# Reading an antibody interface on a bacterial SRPBCC protein

The binder, an antibody Fv, covers a surface of an SRPBCC domain-containing protein from a Chloroflexota bacterium. That surface combines two helical patches, neighbouring strands and a short loop.

Target sequence: MTTRTDGTPIRHVVRVEAPIDIVRTYFTDPKRIVEWWPTRATVDLRVGGELKFEFDQPDGRTDSARGTFVELARDRIVLTWGFDRDAALPPGSSRVEITLEADGRATVVRLEHRGLPETHRRSHDDGWAYFLSRLTSVARSNA

Starting design: VH: EVQLVESGGGLVQPKGSLKLSCAASGFTFKDHTMNWVRQAPGKGLEWVARIRLKSSGGVTYYADSVKDRFTISRDDSQSMLYLQMNNLKTEDTAMYYCVRSSFAYWGQGTSVTVSS VL: DIQMTQSPASLSASVGETVTITCRASGNIFKRLAWFQQKQGKSPQLLVYNANKLVDGVPSRFSGSGSGTQYSLKINSLQPEDFGSYYCQHYFLDPTTFGGGTKLEIK

The predicted pose of the binder on its target:
């Protein structure tokens, strides 16, 4: 029996003043990923490859997220997502879909996060707004 | 237990140089962004410099007030943070703190006095 | 760069009073705001992070609030040990910056 959690996905759209190939590295290269997203990142960049992100918190805790790449194209990256110590959102339980579209010298980034339990929607919506705002600032500075 | 111990402060003349050190222990030093923050006597806190992980390119950032005069560096094998201070000015007189990002962990500071 | 404007610069209050210190950021900092207490001769200590998260061991009479560009630290029922200086800090983007500080004197 299949149980569906068909809550409305979280959606964000940002415009990044950098070429698509540069913006893509902020989702695939650990050195770029850590400029806007986790504190530390490891990435096995292939379909089926694992990623592990660590988020240091001001109180000294570290939250560990893990995922697996489902799709790796020039203009689309899909990964599974969850946290090691979160029973409601374990690794593999949700899905992050990133679509990149060139717009002149800039890139439109469309992000959807699917499969989030209701208790996590607000915090992840706020979190994506925060992180994507960092991405737009950091990628412009390096473009 | 996280500990940060600064050293190398002292009295120095204007246009002189001084190198501060911070010995870190109780955590995996190479995995953390490190900062220097200073406080002039009777004044507020001023962030001075930041250095990211070597594994993330080791990028450095400086406050405008110290740019081109100060150099932050790290030695991950010895768990040491440094601040090379050149062309010192009297306004650089302060207590200098070694701070780990996310700013929960501060050393006790080392005092620098720049006076003729 | 994001600037932090902290007010008031100084404050006198009696034991038992409730006080509020405010910080305004020049742009959205997405609740990436910390509050520090610094007693004379000591290094700063973190009280609150992420705008409203109290560090373990900090008395519950301290509380933080705010979002966007406007943030506050509230201290209920002031105690003699609460005097000292208070600073806000954002850590949304580099460079991180501190507010100008608030010196709290207890009568």
């Amino acid at each position: 029996m299949t149980t569906r959690t068909d809550g409305t996905p979280i959606r964000h759209v940002v415009r990044v003043e950098a070429p698509i190939d540069i913006v893509r590295t902020y989702f695939t290269d650990p050195k770029r990923i850590v400029e806007w997203w986790p504190t530390r990142a490891t990435v096995d960049l292939r379909v089926g490859g694992e990623l592990k992100f660590e988020f240091d918190q001001p109180d000294g805790r570290t939250d560990s997220a893990r995922g697996t790449f489902v799709e790796l194209a020039r203009d689309r990256i899909v990964l599974t997502w969850g946290f090691d110590r979160d029973a409601a959102l374990p690794p593999g339980s949700s899905r992050v879909e990133i679509t990149l579209e060139a717009d002149g010298r800039a890139t439109v980034v469309r992000l959807e996060h699917r499969g989030l339990p209701e208790t996590h929607r607000r915090s992840h919506d706020d979190g994506w707004a925060y992180f994507l705002s960092r991405l737009t600032s950091v990628a412009r500075s390096n473009a | 237990e996280v500990q940060l111990v600064e050293s190398g402060g002292g009295l120095v003349q204007p246009k002189g140089s001084l190198k501060l050190s911070c010995a870190a222990s109780g955590f995996t030093f190479k995995d953390h962004t490190m900062n220097w923050v200073r406080q002039a006597p009777g004044k507020g806190l001023e962030w001075v410099a930041r250095i990211r992980l070597k594994s993330s390119g080791g990028v450095t950032y400086y406050a405008d007030s110290v740019k081109d005069r100060f150099t932050i560096s790290r030695d991950d094998s010895q768990s040491m943070l440094y601040l090379q201070m050149n062309n010192l000015k009297t306004e650089d007189t302060a207590m200098y703190y070694c701070v780990r990002s996310s700013f929960a962990y501060w050393g006790q500071g080392t005092s620098v006095t720049v006076s003729s | 760069d994001i600037q932090m404007t902290q007010s008031p610069a100084s404050l006198s209050a009696s034991v038992g009073e409730t006080v509020t210190i405010t910080c305004r950021a020049s742009g959205n900092i997405f609740k990436r705001l910390a509050w520090f207490q610094q007693k004379q001769g000591k290094s700063p200590q973190l009280l609150v992070y992420n705008a409203n998260k109290l560090v373990d061991g900090v008395p519950s009479r301290f509380s933080g609030s705010g979002s966007g560009t406007q943030y506050s630290l509230k201290i209920n029922s002031l105690q003699p040990e609460d005097f000292g200086s208070y600073y806000c800090q954002h850590y949304f983007l580099d460079p991180t910056t501190f507010g100008g500080g608030t010196k709290l004197e207890i009568k």

Numbering is sequential along each chain. All structures and binding effects here are computed, and none is measured. Each variant is built on and compared with the working design, the best so far.

## Heavy-chain Arg52→His and light-chain Tyr49→Met/Tyr91→Phe

What happens when an arginine shortens and two tyrosines lose their hydroxyls?

Prediction: Affinity falls sharply, and no reliable pose emerges. In the starting design, heavy-chain Arg52 rests against target Glu35. Both light-chain tyrosines contact target Pro58, and Tyr49 also hydrogen-bonds to target Asp59. Methionine cannot donate that bond, though any of the three mutations could be responsible.

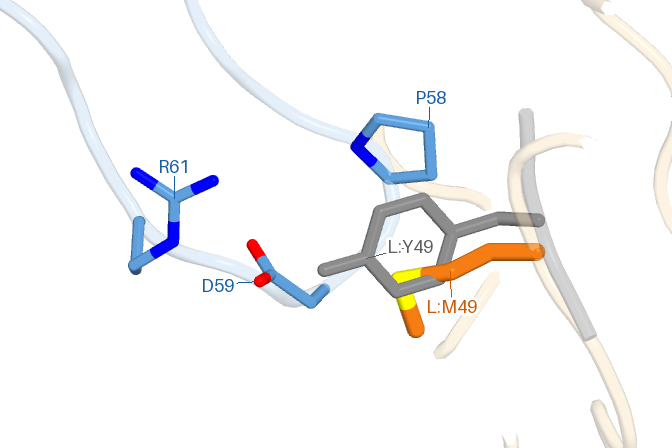
Light-chain Tyr49→Met near target Pro58, Asp59 and Arg61, with the old side chain gray, the new one orange and target residues blue. Here and below, any dashes link polar atoms that lie close in one sampled model; the text goes by what most predictions agree on, which may be fewer bonds.

## Heavy-chain Tyr105→Arg and light-chain Arg32→Val

How does the design take gaining an arginine in CDR-H3 while losing one in CDR-L1?

Prediction: The pair is strongly deleterious, leaving the pose uncertain. Heavy-chain Tyr105 only grazes target Asp59 and Gly60, whereas light-chain Arg32 lies against target Tyr130. Valine may be too short to replace it.

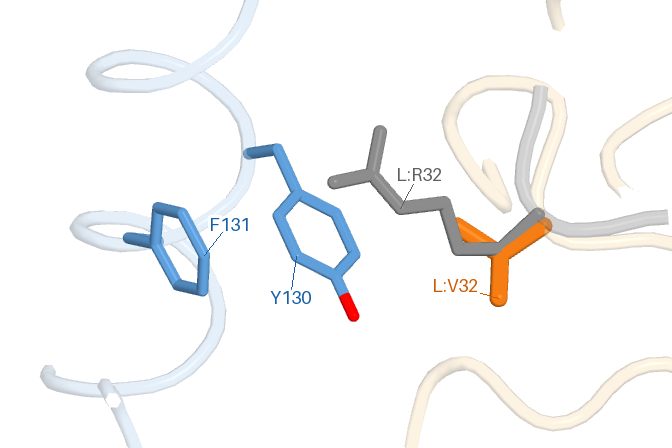
Light-chain Arg32→Val near target Tyr130 and Phe131.

## Heavy-chain Arg52→Pro/Ser55→His

Does CDR-H2 accept a proline and a histidine?

Prediction: The variant binds more weakly. Position 52 loses target Glu35, and position 55 loses its faint touch on target Lys31. Heavy-chain Asp31 also stops packing against target Arg40, suggesting that the disturbance spreads beyond this loop.

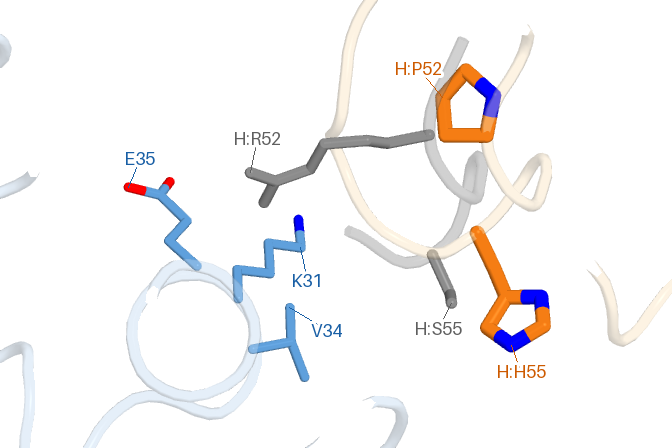
Heavy-chain Arg52→Pro/Ser55→His near target Lys31, Val34 and Glu35.

## Heavy-chain Ser56→Gly and light-chain Tyr49→Asn

Can smaller residues serve in CDR-H2 and the light-chain framework?

Prediction: These mutations are highly damaging, and the complex cannot be placed reliably. Heavy-chain Ser56 merely brushes target Lys31 and Val34, so light-chain Tyr49 is the likelier loss. Asparagine is polar but has no ring to lay over target Pro58.

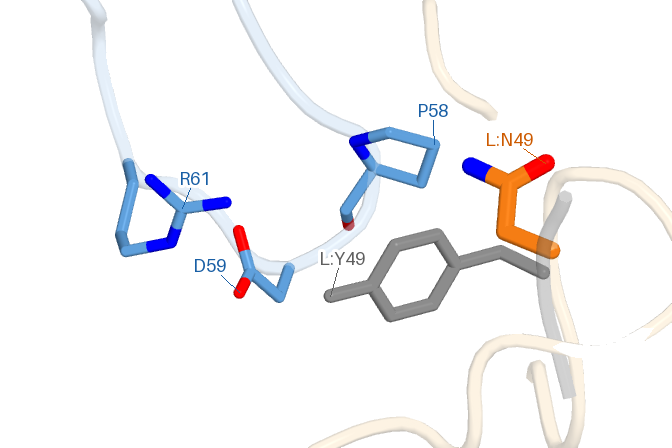
Light-chain Tyr49→Asn, overlaid on the earlier design's pose, near target Pro58, Asp59 and Arg61.

## Heavy-chain Arg52→Gly/Leu53→Phe and light-chain Arg32→Ile

What follows from removing two arginines and adding an aromatic ring?

Prediction: Affinity drops steeply. Heavy-chain Phe53 contacts target Thr39 as well as Arg40, and light-chain Ile32 still meets target Tyr130, but heavy-chain Gly52 has no stable partner. Losing two positive charges may outweigh the added packing.

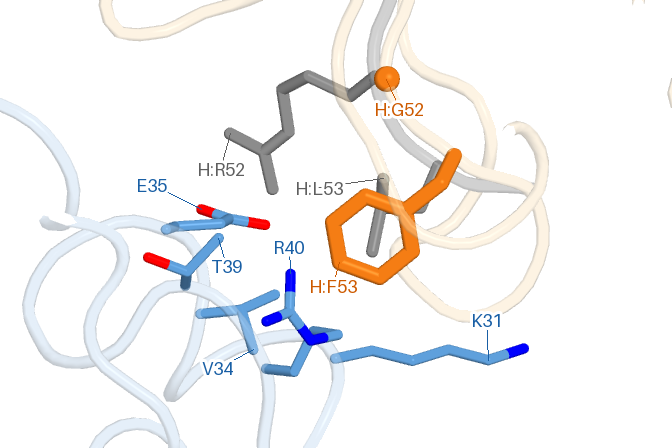
Heavy-chain Arg52→Gly/Leu53→Phe near target Val34, Glu35, Thr39 and Arg40.

## Heavy-chain Asp31→Arg/His32→Arg/Ser56→Thr

How do two arginines in CDR-H1 and a threonine in CDR-H2 fare?

Prediction: Affinity rises, and this becomes the working design. Heavy-chain Arg31 keeps the backbone hydrogen bond to target Arg40 and adds a salt bridge with target Glu54. Heavy-chain Arg32 turns a marginal contact with target Asp56 into another salt bridge, while Thr56 settles against target Val34. Together these gains apparently outweigh the like charge of target Arg40 nearby.

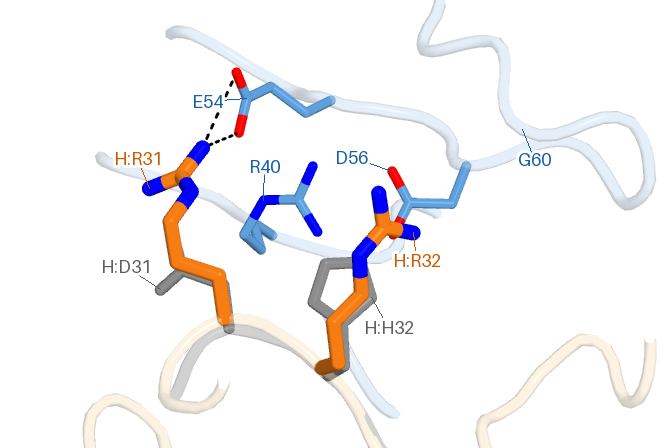
Heavy-chain Asp31→Arg/His32→Arg near target Arg40, Glu54 and Asp56.

## Heavy-chain Arg52→Leu and light-chain Asn50→Ile/Phe92→Met

What do three nonaromatic, hydrophobic replacements do?

Prediction: They are neutral, and are not kept. Light-chain Met92 preserves phenylalanine's contacts with target Tyr130, Ser133 and Arg134, while Ile50 gives up only glancing ones. Heavy-chain Arg52 now hydrogen-bonds to the backbone of target Val34 but sits near target Arg134. Leucine removes both bond and repulsion, which may cancel.

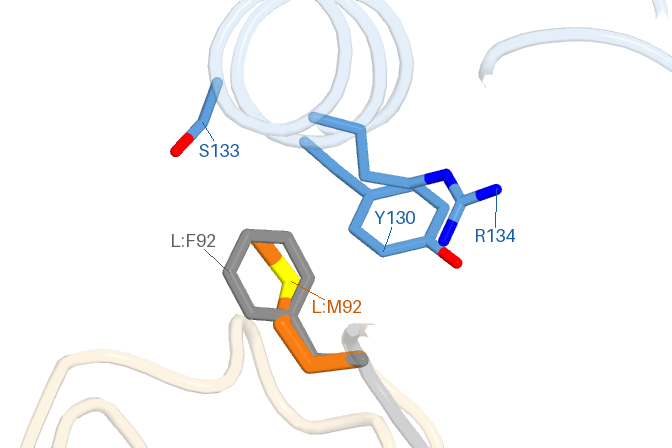
Light-chain Phe92→Met near target Tyr130, Ser133 and Arg134.

## Heavy-chain Arg31→Gly and light-chain Leu93→Asn

How does the design respond to glycine in CDR-H1 and asparagine in CDR-L3?

Prediction: It binds far more weakly. Heavy-chain Gly31 retains the backbone bond to target Arg40 but loses the packing there and the bridge to target Glu54. Light-chain Asn93 hardly reaches target Arg134, where leucine covered both it and Ser137. New contacts elsewhere, with target Thr62 and Asp59, evidently do not compensate.

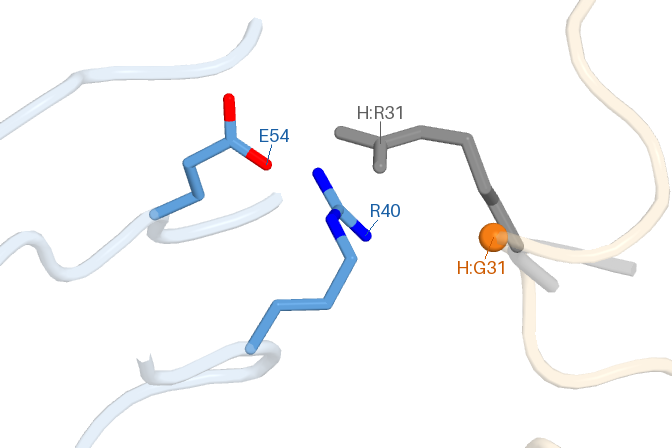
Heavy-chain Arg31→Gly near target Arg40 and Glu54.

## Heavy-chain Arg31→Asp and light-chain Phe30→Tyr/Phe92→Tyr

What if aspartate returns while two rings gain hydroxyls?

Prediction: Affinity is essentially unchanged, so the working design stays. Heavy-chain Asp31 forfeits the bridge to target Glu54 and the packing on Arg40. Both light-chain tyrosines maintain their helix contacts, and Tyr92 adds a hydrogen bond to target Ser133. A gain may be masking a loss.

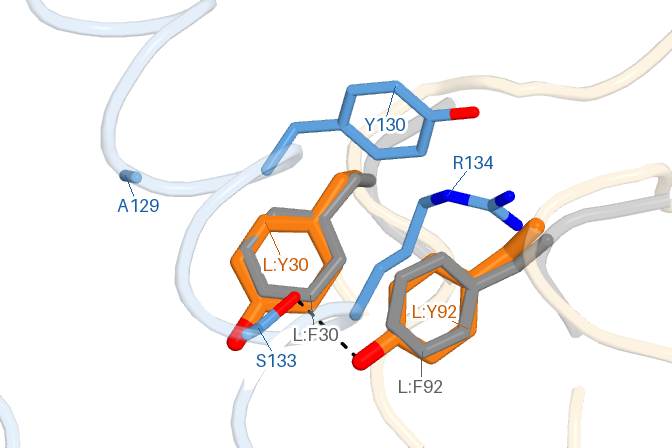
Light-chain Phe30→Tyr/Phe92→Tyr near target Ala129, Tyr130, Ser133 and Arg134.

## Heavy-chain Arg52→Leu and light-chain Phe92→Val

How does the same leucine fare alongside a valine in CDR-L3?

Prediction: The combination is unfavorable. Heavy-chain Leu52 only skims target Val34. Light-chain Val92 keeps target Tyr130 and the backbone bond to Arg134, but no longer packs against Ser133 or Arg134. Since Leu52 was tolerated in the variant with Met92, valine's short reach is the likelier cause.

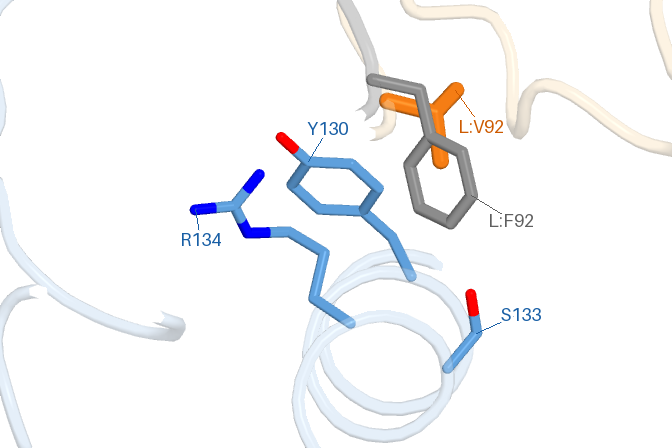
Light-chain Phe92→Val near target Tyr130, Ser133 and Arg134.

## Heavy-chain Arg31→Tyr/Ala104→Trp

Do large aromatics suit CDR-H1 and CDR-H3?

Prediction: Affinity falls. Heavy-chain Tyr31 still lies against target Arg40 but cannot form the salt bridge with Glu54. Heavy-chain Trp104, like alanine, scarcely meets target Pro58, and Ser102 loses its packing there. The bulky ring may unsettle CDR-H3.

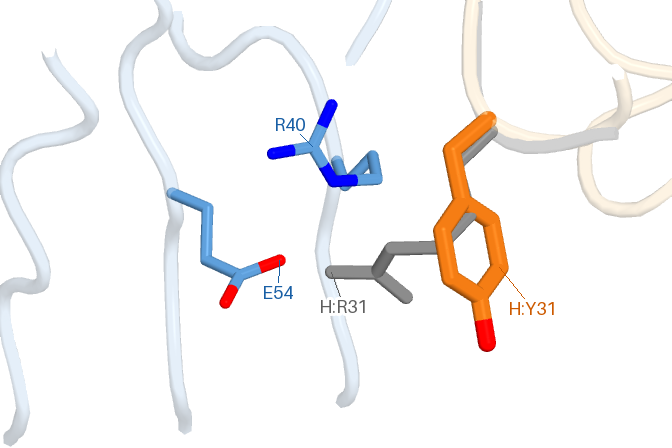
Heavy-chain Arg31→Tyr near target Arg40 and Glu54.

## Light-chain Val55→Ile/Phe92→Tyr

What difference do one carbon and one hydroxyl make?

Prediction: The variant binds more tightly and becomes the working design. Light-chain Ile55, in CDR-L2, reaches target Asp59, where valine had no lasting contact. Light-chain Tyr92 again hydrogen-bonds to target Ser133 while preserving the ring's packing. Either or both could supply the gain.

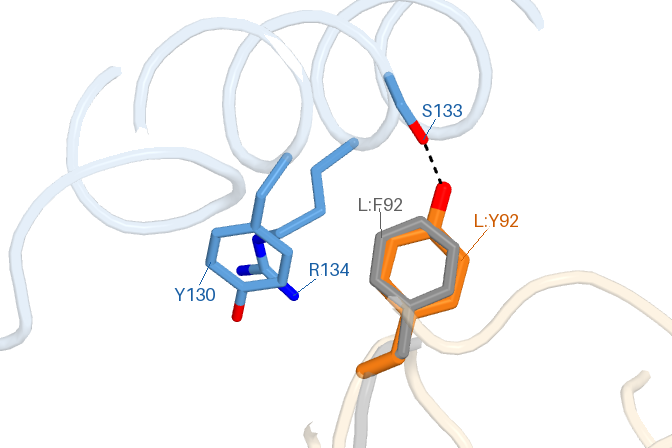
Light-chain Phe92→Tyr near target Tyr130, Ser133 and Arg134.

## Heavy-chain Gly57→Ala and light-chain Arg32→Lys

What comes of a methyl in CDR-H2 and a different cation in CDR-L1?

Prediction: Both are tolerated, but without a gain they are set aside. Heavy-chain Ala57 firms up a slight contact with target Lys31, and light-chain Lys32 still lies against target Tyr130. A long, positive side chain may suit that ring, although the valine and isoleucine variants carried other mutations too.

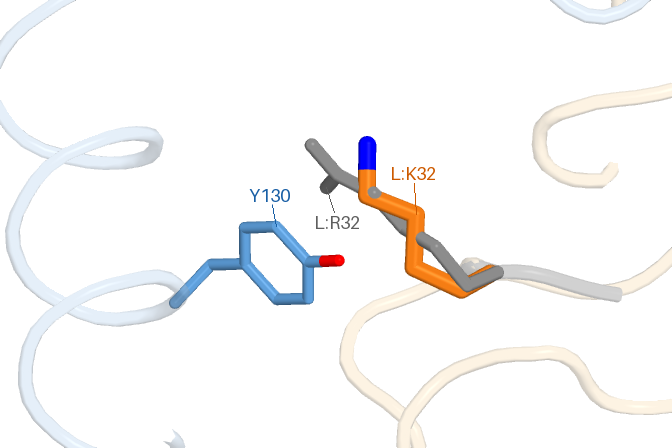
Light-chain Arg32→Lys near target Tyr130.

## Heavy-chain Ala104→Leu and light-chain Phe30→Tyr

How does leucine in CDR-H3 combine with tyrosine in CDR-L1?

Prediction: The pair is beneficial and joins the working design. Heavy-chain Leu104 packs against target Asp59, which neither alanine nor tryptophan did in their main poses, although light-chain Leu46 loses target Pro58. Light-chain Tyr30 covers target Ala129, Tyr130 and Ser133 just as phenylalanine did. The contacts point to leucine, but its effect is not isolated.

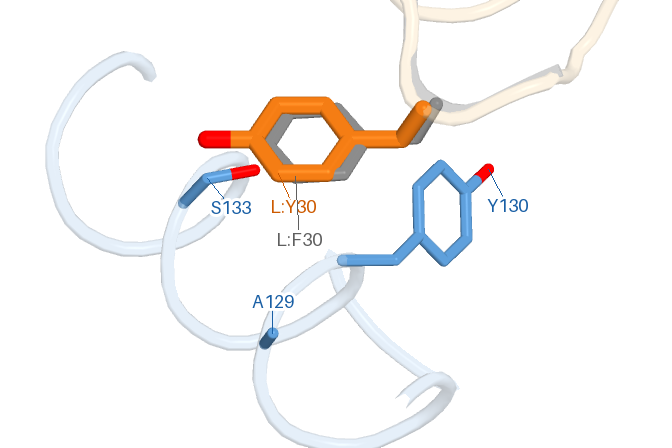
Light-chain Phe30→Tyr near target Ala129, Tyr130 and Ser133.

## Heavy-chain Ser101→Tyr/Ser102→Gly and light-chain Asp94→Leu

What does remodelling both CDR3 loops do?

Prediction: Affinity holds about level, and the mutations are not adopted. Heavy-chain Tyr101 gains contacts with target Thr39 and Asp56. Heavy-chain Gly102, however, loses serine's hydrogen bond to the backbone of target Gln57 and most of its contact with Pro58, so the changes may offset. Light-chain position 94 has no stable target partner either way.

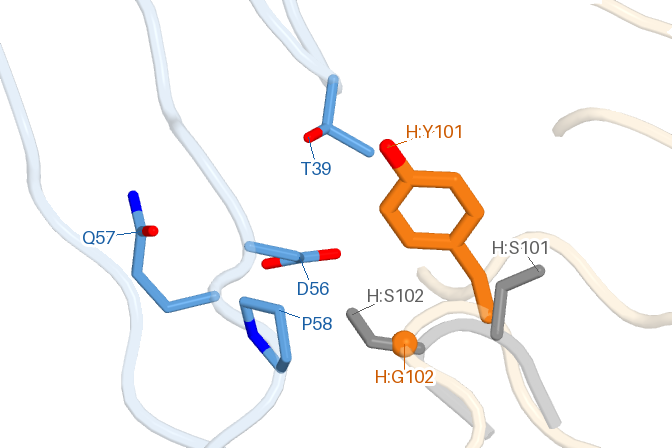
Heavy-chain Ser101→Tyr/Ser102→Gly near target Thr39, Asp56, Gln57 and Pro58.

## The resulting design

The best design carries heavy-chain Asp31→Arg/His32→Arg/Ser56→Thr/Ala104→Leu and light-chain Phe30→Tyr/Val55→Ile/Phe92→Tyr. It has a confidently modelled interface and is predicted to bind far more tightly than the starting design.

Final sequence: VH: EVQLVESGGGLVQPKGSLKLSCAASGFTFKRRTMNWVRQAPGKGLEWVARIRLKSTGGVTYYADSVKDRFTISRDDSQSMLYLQMNNLKTEDTAMYYCVRSSFLYWGQGTSVTVSS VL: DIQMTQSPASLSASVGETVTITCRASGNIYKRLAWFQQKQGKSPQLLVYNANKLIDGVPSRFSGSGSGTQYSLKINSLQPEDFGSYYCQHYYLDPTTFGGGTKLEIK

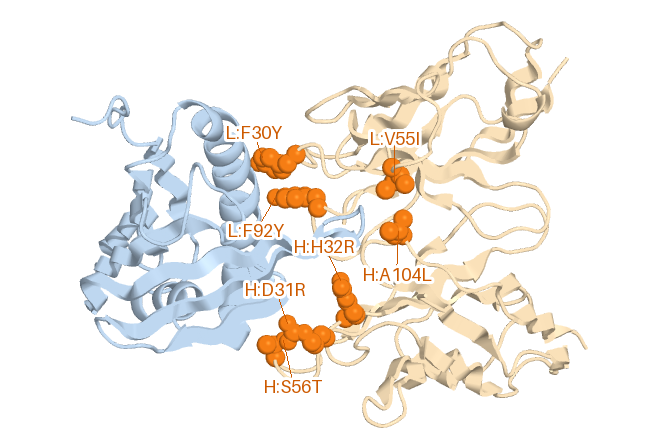
The whole final complex, with the target pale blue, the binder pale orange and side chains that differ from the start as orange spheres.

## What this target wants

On the target's strands, the predictions favor arginines at heavy-chain 31 and 32, pairing with target Glu54 and Asp56. Nearby, heavy-chain Leu53 meets target Arg40, and heavy-chain Thr56 meets target Val34.

Around target Pro58 and Asp59, they favor tyrosines at light-chain 49 and 91, a small hydrogen-bonding serine at heavy-chain 102, and medium-sized aliphatic residues at heavy-chain 104 and light-chain 55.

Along the target helix from Ala129 to Ser137, the preferred light-chain residues are tyrosines at 30 and 92, arginine or lysine at 32, and leucine at 93.

The predictions discourage replacing light-chain Tyr49, shortening light-chain 32, 92 or 93, and placing glycine at heavy-chain 31, tryptophan at heavy-chain 104, or histidine, proline or glycine at heavy-chain 52. Because every variant combines mutations, these single-position preferences remain inferences.